# Fitting a nanobody to the surface of ApaG

The nanobody in this design covers a patch of the bacterial protein ApaG made of beta strands, their neighboring loops and a short helix. The patch mixes small and hydrophobic side chains with polar and charged ones. Every structure and outcome here is computed, and none has been checked by experiment.

The ApaG target: METFFSTTETFTKTTNGVKVSVVAHYIDEQSDPEDEVYVFAYTITIENQTDDVIQLLNRHWIVFSGEEQCADVKGEGVVGEQPVLVPGEAYRYTSGTSIHDPVGVMHGSYTFQSENNDFFDVEIPRFELVCTKIPEMLLN

The starting nanobody: QVQLQESGGGLVQAGGSLRLSCAASGSVESLNIAGWYRQAPGKQREFVAISLEEQPVYAGSVKGRFTISRDNAKNTVYLQMNSLEPEDTAVYYCNVFQGLELYWGQGTQVTVSA

Computed backbone of the complex, before any changes:
Amino acid sequence: METFFSTTETFTKTTNGVKVSVVAHYIDEQSDPEDEVYVFAYTITIENQTDDVIQLLNRHWIVFSGEEQCADVKGEGVVGEQPVLVPGEAYRYTSGTSIHDPVGVMHGSYTFQSENNDFFDVEIPRFELVCTKIPEMLLN
Amino acid sequence: QVQLQESGGGLVQAGGSLRLSCAASGSVESLNIAGWYRQAPGKQREFVAISLEEQPVYAGSVKGRFTISRDNAKNTVYLQMNSLEPEDTAVYYCNVFQGLELYWGQGTQVTVSA
């Protein structure tokens, strides 16, 4: 029951005591390279290493398909939630994206609010989206 | 752990509409990565639409005619199919990616008569 991926890389960045880790997976069975649809799941873990209670309010994603920016999205929360994290607490969620090339990149930020009503941004580490199965038409 | 059941298929004349439903049950965590696929007799299963958190993606052949949506309170994914053509005739399957596994429904038949 091992994954069909040989190696899964974790991308991590800490901003002002908030640690964000990302793992991405290509989803072969939901993709359709002939229609230029490459679907990825990404799992984010956010750990509050500060001494404050903080709340995730907004997300900002920038997505590249190959070298082309194909999305610049801002929205409230993540997966329909605006989690509140007490000191030491972690929050994990999985969501998905698609690009029209077999390789791409995502990066972005979350906006948090502290107990003191200060707003601050937390970086999402840049991570690669790589199709682990190269379509035959691209090879020949 | 996750069971998916499609419904809403049937026979419809060209130009008509159908709304498919995919009800999820069991240990459902989210419908953040859910899609619709179809298989006509003698053909490979093909992509129709996928619902992602930010924006859905559609196969070129259905873009502008089909709309995927979801209702998280009901654990249900929908496919609204408008302006149906005979070439849309197929068994339609939904799927959901959760916990690094892909779950498939049993399929619902859609038949579009000329």

Residues are numbered sequentially along each chain, without an antibody numbering scheme. Initially, the binder's CDR1 and CDR2 loops lie across the strands, while CDR3 and part of the framework meet the helix at the target's Glu29 and Gln30. Each step alters the parent sequence, meaning the best design so far.

## Step 1: Position 52

Q: What happens when the binder's leucine 52, in CDR2, changes to phenylalanine?

A: The variant comes out ahead in the prediction. Leucine lies against the target's Gly96, Thr97 and Ser98, and phenylalanine keeps those contacts while also reaching Val39. Glycine leaves a strand's backbone exposed, so a flat ring plausibly covers it well. Phe52 joins the parent sequence.

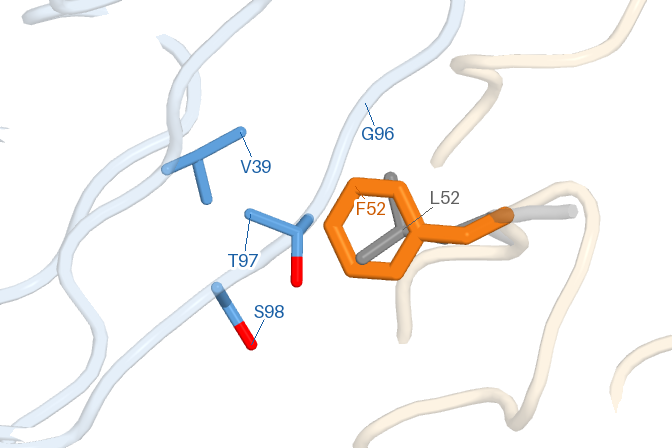
Leucine 52 to phenylalanine beside target Val39, Gly96, Thr97 and Ser98, with the old side chain gray, the new one orange and target residues blue. The close-ups each come from a single predicted structure, whose polar contacts are dashed; a bond that most other predictions lack is treated as absent in the text.

## Step 2: Positions 57, 95, 100 and 102

Q: How does the binder fare with valine 57 to isoleucine in CDR2, plus asparagine 95 to glycine, leucine 100 to asparagine and leucine 102 to tyrosine in CDR3?

A: It falls far behind, with no reliable predicted placement. In the parent, Asn95 hydrogen bonds to the target's Gln30, and the leucines touch His25 and the helix. Glycine cannot make that side-chain bond, though any of these substitutions could contribute.

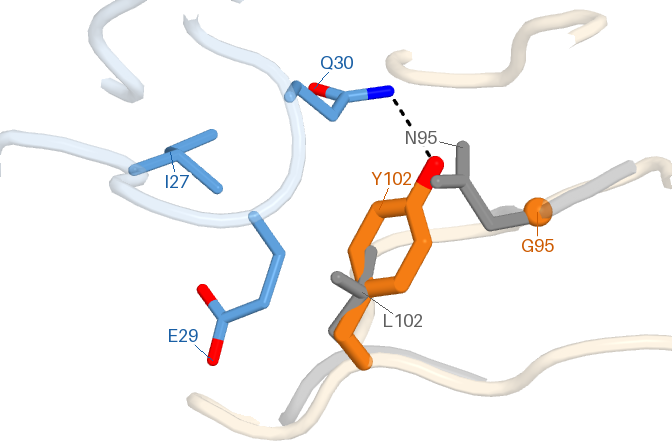
Leucine 102 to tyrosine and asparagine 95 to glycine, with target Ile27, Glu29 and Gln30.

## Step 3: Positions 34, 52, 53 and 95

Q: What about combining alanine 34 to leucine, phenylalanine 52 to leucine, glutamate 53 to serine and asparagine 95 to tyrosine?

A: The prediction puts this far behind and settles on no trustworthy arrangement. The binder's Glu53, in CDR2, normally forms a salt bridge with the target's Arg59, which serine cannot supply. Larger residues at 34 and 95 might also crowd the target's Gln30.

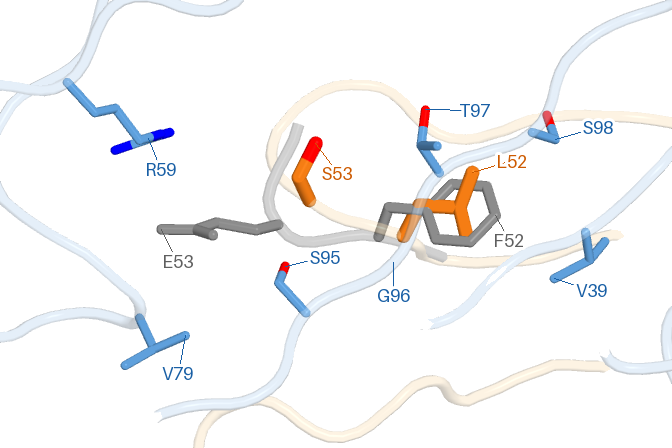
Glutamate 53 to serine and phenylalanine 52 to leucine, laid onto the earlier design's pose near target Val39, Arg59, Val79 and Ser95 through Ser98.

## Step 4: Positions 33, 52, 54 and 102

Q: What follows from isoleucine 33 to valine, phenylalanine 52 to tyrosine, glutamate 54 to proline and leucine 102 to phenylalanine?

A: This combination lands far behind, its predicted position uncertain. Proline removes the charge that pairs the binder's Glu54 with the target's Arg59, and valine shortens a hydrophobic contact residue in CDR1. Their effects cannot be separated from those of the new rings.

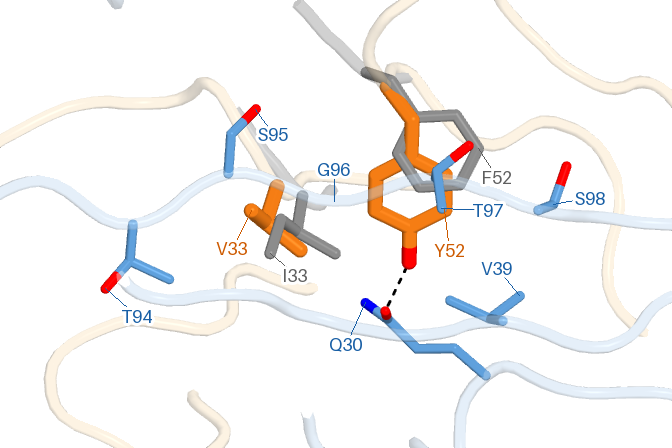
Phenylalanine 52 to tyrosine and isoleucine 33 to valine, with target Gln30, Val39 and Thr94 through Ser98.

## Step 5: Position 33

Q: What does isoleucine 33 to asparagine do in CDR1?

A: It comes out behind in the prediction. Isoleucine nestles against the target's Ile27, Ala41, Ser95 and Gly96. Asparagine gives up all of that, making only a backbone hydrogen bond to Gln30, and the binder's Asn95 loses its close fit against Gln30. This largely nonpolar spot seems to favor a hydrophobic side chain.

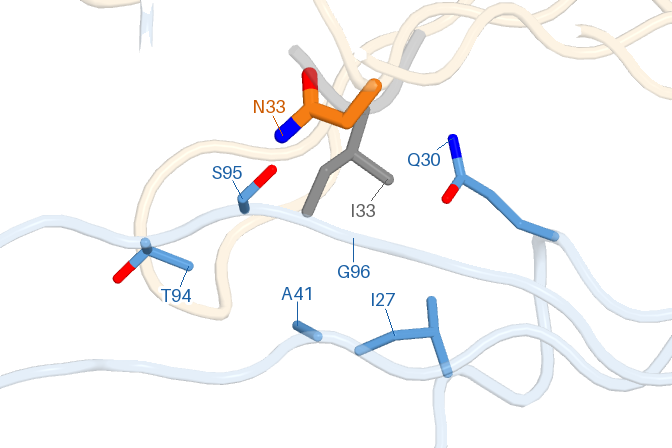
Isoleucine 33 to asparagine among target Ile27, Gln30, Ala41 and Thr94 through Gly96.

## Step 6: Positions 54, 97, 98 and 102

Q: Where do glutamate 54 to aspartate, phenylalanine 97 to tyrosine, glutamine 98 to threonine and leucine 102 to valine leave the binder?

A: Ahead in the prediction. Asp54 preserves the salt bridge to the target's Arg59 and the contact with Val73. In CDR3, Tyr97 still touches the target's Ile27 and Ala41 but adds packing and a hydrogen bond with His25, which the binder's Leu100 releases. Val102 stays against the helix, and position 98 makes no lasting contact before or after.

Backbone hydrogen bonds also appear from the binder's Ile33 to the target's Gln30, and from framework Phe47 to the target's Asp32. No single substitution can claim the gain, and all four enter the parent sequence.

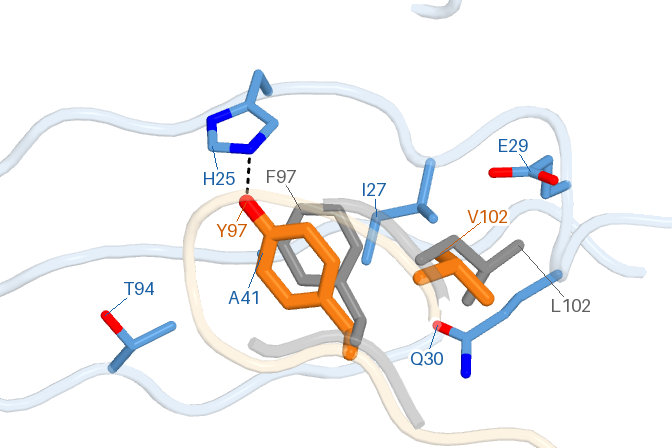
Phenylalanine 97 to tyrosine and leucine 102 to valine, with target His25, Ile27, Glu29, Gln30 and Ala41.

## Step 7: Positions 32, 50, 53 and 97

Q: What is the effect of asparagine 32 to arginine, isoleucine 50 to lysine, glutamate 53 to arginine and tyrosine 97 to glutamine?

A: The design drops far behind, and no dependable complex is predicted. Arg53 would put positive charge beside the target's Arg59, while Lys50 would bring charge to where isoleucine touches Val39 and Gln30. Both are plausible liabilities, but neither is tested alone.

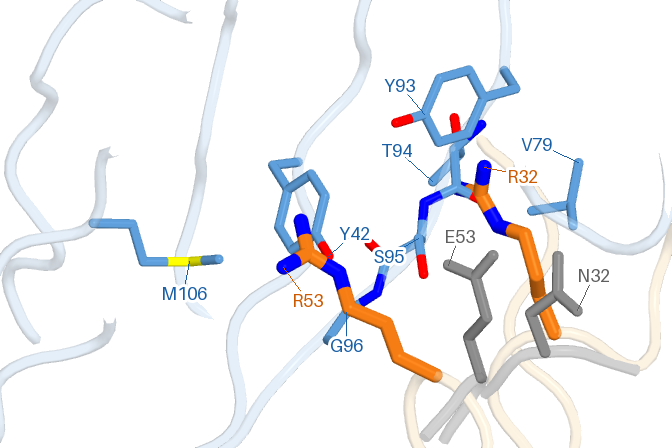
Glutamate 53 to arginine and asparagine 32 to arginine, laid onto the earlier design's pose near target Tyr42, Val79 and Tyr93 through Gly96.

## Step 8: Positions 28, 57, 97 and 102

Q: How do valine 28 to isoleucine, valine 57 to isoleucine, tyrosine 97 to leucine and valine 102 to leucine work together?

A: They come out far behind in the prediction, with no convincing placement. The parent's contacts explain little. Binder Val28 has no persistent target partner, Val57 only grazes the target's Ser98, and leucine occupied 102 in earlier parents. Leu97 cannot keep tyrosine's hydrogen bond to the target's His25, but its share is unclear.

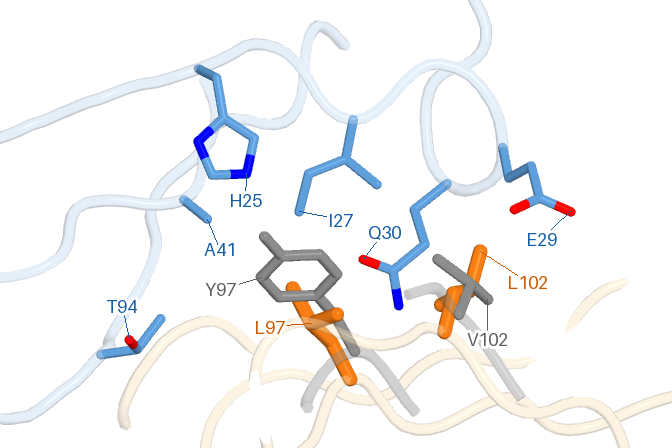
Tyrosine 97 to leucine and valine 102 to leucine, laid onto the earlier design's pose near target His25, Ile27, Glu29, Gln30 and Ala41.

## Step 9: Position 97

Q: What does tyrosine 97 to isoleucine do by itself?

A: The prediction leaves it far behind. Isoleucine touches the target's Ile27 and Gln30 but loses His25 and Ala41. Binder Ile33 loses Ile27 and its backbone bond to Gln30, and binder Ile50 also loses Gln30, although some new contacts form elsewhere. Branching close to the backbone may unsettle these neighbors.

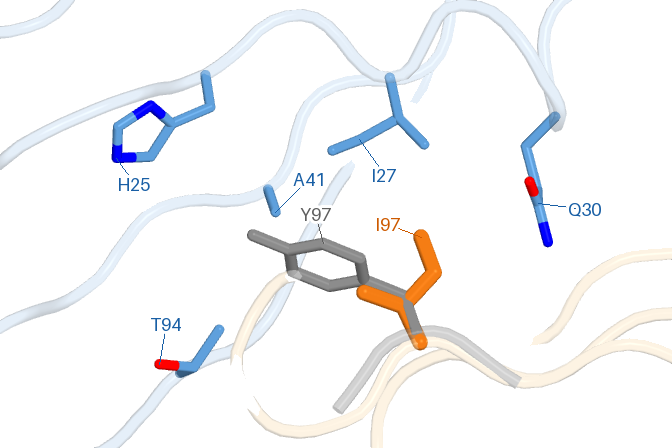
Tyrosine 97 to isoleucine beside target His25, Ile27, Gln30 and Ala41.

## Step 10: Position 97

Q: And tyrosine 97 to leucine?

A: It comes out about level in the prediction, so the parent stays. Leucine retains only the target's Ile27, while binder Leu100 returns to His25. Binder Ile33 sheds contacts here too, so its losses alone cannot explain step 9. Tyrosine's hydrogen bond appears dispensable, and Leu97 by itself does not account for step 8.

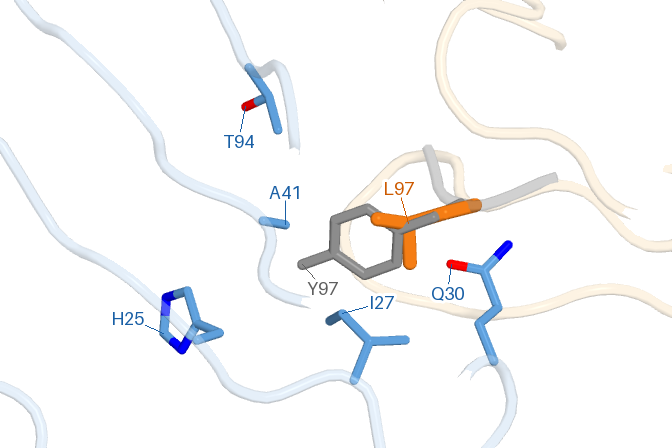
Tyrosine 97 to leucine beside target His25, Ile27, Gln30 and Ala41.

## Step 11: Position 95

Q: What comes of asparagine 95 to glutamate at the base of CDR3?

A: The variant trails far behind in the prediction. Glutamate still touches the target's Gln30 but loses the hydrogen bond. Binder Ile33 also loses its backbone bond there, and Glu53 fits less closely against the target's Arg59 and Val78. A longer, negative side chain probably suits this spot poorly, especially with the target's Glu29 nearby.

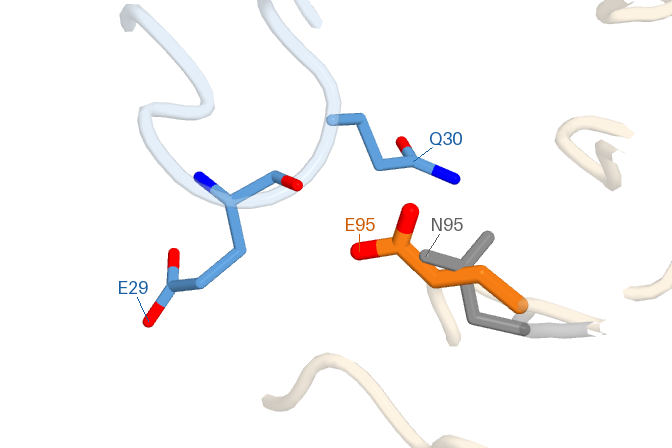
Asparagine 95 to glutamate next to target Glu29 and Gln30.

## Step 12: Position 53

Q: How does glutamate 53 to histidine compare with the parent?

A: It finishes behind in the prediction. Glutamate pairs with the target's Arg59, hydrogen bonds to Ser95 and the backbone of Val79, and rests against Val78 and Val79. Histidine keeps only the packing with Val79, and binder Ile33 and Asp54 lose contacts too. The carboxylate likely matters because it links several polar partners at once.

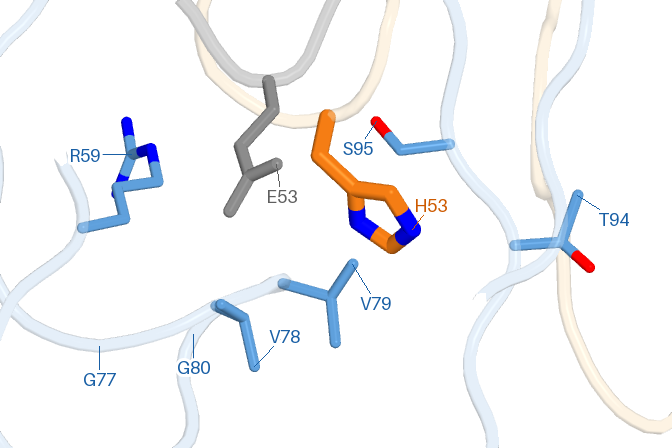
Glutamate 53 to histidine, with target Arg59, Gly77 through Gly80 and Ser95.

## Step 13: Positions 32, 34, 54 and 97

Q: What results from asparagine 32 to serine, alanine 34 to aspartate, aspartate 54 to asparagine and tyrosine 97 to serine?

A: Far behind is where this design ends up, without a credible predicted pose. Asn54 lacks the charge for a salt bridge to the target's Arg59, and Asp34 adds charge where alanine just brushes Gln30. The serines shrink side chains that touch the target's Val79 and Ile27. The cause remains unresolved.

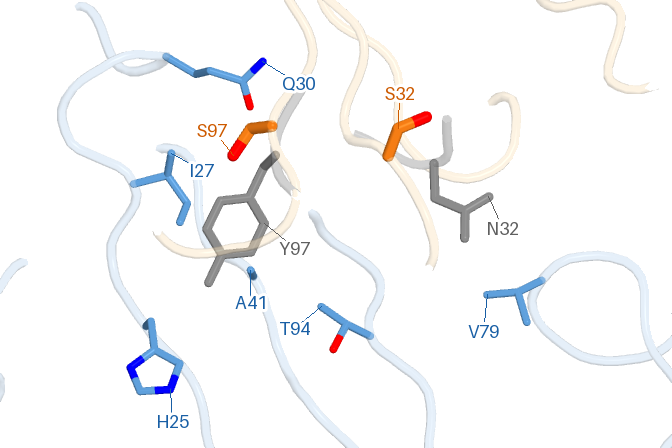
Tyrosine 97 to serine and asparagine 32 to serine, with target His25, Ile27, Gln30, Ala41 and Val79.

## Step 14: Positions 33, 52, 54 and 97

Q: What happens with isoleucine 33 to methionine, phenylalanine 52 to histidine, aspartate 54 to serine and tyrosine 97 to threonine?

A: The set comes out behind in the prediction. Met33 trades the target's Ile27 and Ser95 for Val39 and Phe40. His52 leaves Val39 and Gly96 and hydrogen bonds to Ser98. Ser54 swaps the Arg59 salt bridge for a hydrogen bond to the target's Thr97, while the binder's own Thr97 bonds to Gln30. Together, the new polar contacts apparently fail to repay the lost packing and charge pairing.

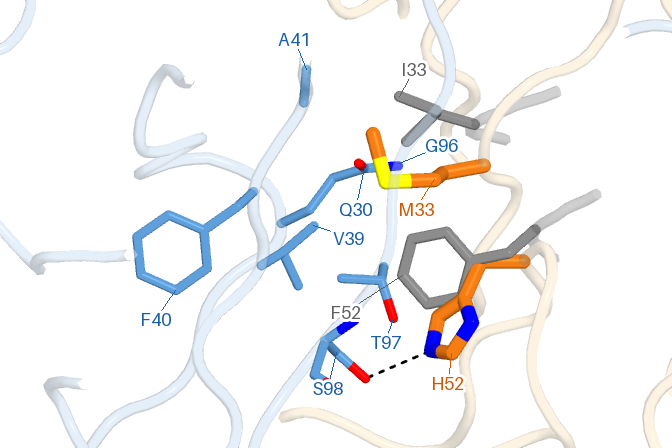
Isoleucine 33 to methionine and phenylalanine 52 to histidine, with target Gln30, Val39 through Ala41 and Gly96 through Ser98.

## Step 15: Position 52

Q: What does phenylalanine 52 to tyrosine do alone?

A: One added hydroxyl sends the design far behind in the prediction. Tyrosine stays on the target's Gly96 through Ser98 and hydrogen bonds to Ser98, but loses Val39. Binder Ile33 also loses its backbone bond to Gln30. Leucine and histidine miss Val39 as well, suggesting that this contact helps, though it hardly explains so large a drop.

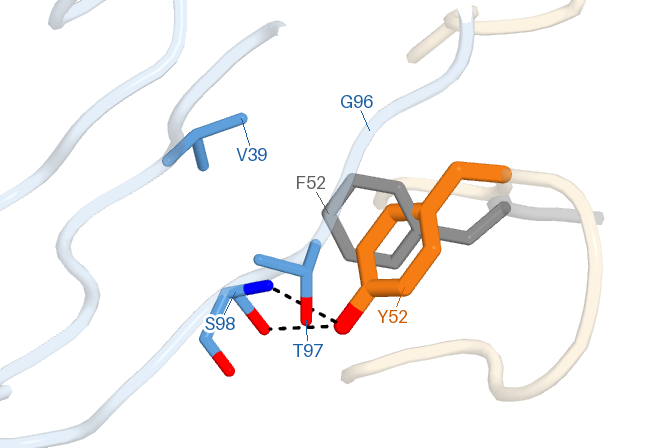
Phenylalanine 52 to tyrosine beside target Val39, Gly96, Thr97 and Ser98.

## Step 16: Position 97

Q: What about tyrosine 97 to serine on its own?

A: The prediction is essentially unchanged, and the parent is kept. Serine gives up the target's His25 and Ala41 and only skims Ile27 and Gln30, while binder Val102 loses Gln30. A ring therefore seems optional here, and isoleucine's penalty more likely reflects its shape than tyrosine's absence.

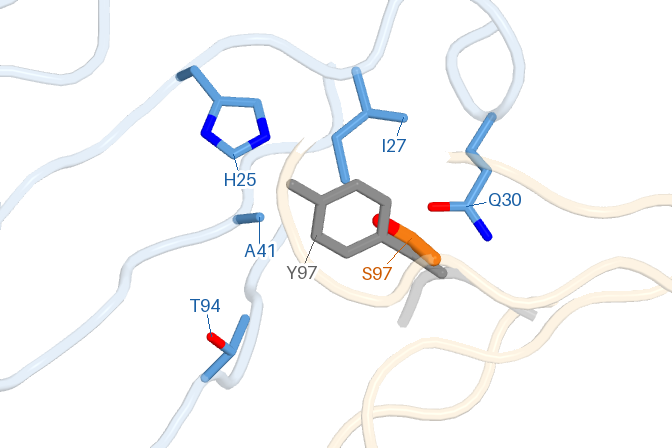
Tyrosine 97 to serine beside target His25, Ile27, Gln30 and Ala41.

## What ApaG asks of a binder

The best design is the step 6 sequence, carrying Phe52, Asp54, Tyr97, Thr98 and Val102. It comes out far ahead of the start, with a confidently predicted interface.

The final nanobody: QVQLQESGGGLVQAGGSLRLSCAASGSVESLNIAGWYRQAPGKQREFVAISFEDQPVYAGSVKGRFTISRDNAKNTVYLQMNSLEPEDTAVYYCNVYTGLEVYWGQGTQVTVSA

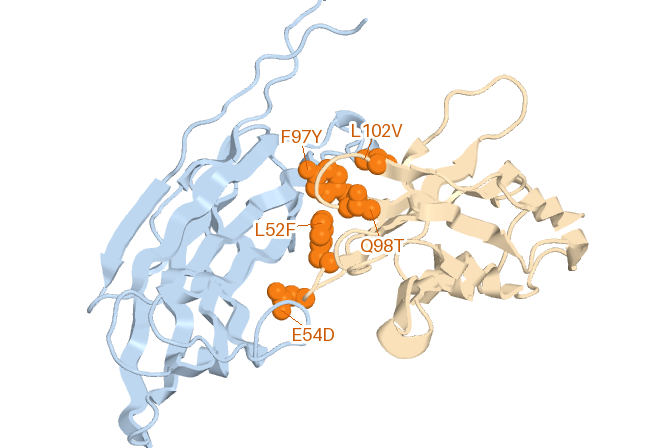
The final complex, with ApaG pale blue, the binder pale orange and side chains that differ from the start as orange spheres.

The predictions favor hydrophobic coverage of the strands, with binder Ile33 against the target's Ile27 and Ala41, and Phe52 spanning Val39 and Gly96 through Ser98. They favor glutamate at binder position 53, facing the target's Arg59. Every parent also has an acid at 54, though its removal is never tested alone.

At the helix, they favor the small, neutral Asn95 bonding to the target's Gln30. Binder Tyr37, Ile50, Val102 and Trp104 complete the contacts there, while Phe47 meets the adjoining loop. Binder position 97 is more forgiving, accepting tyrosine, leucine or serine about equally.

The substitutions the predictions argue against most directly are asparagine at 33, tyrosine at 52, histidine at 53, glutamate at 95 and isoleucine at 97. On this surface, an extra hydrogen bond is no guarantee of a better predicted interface, particularly when hydrophobic packing is lost with it.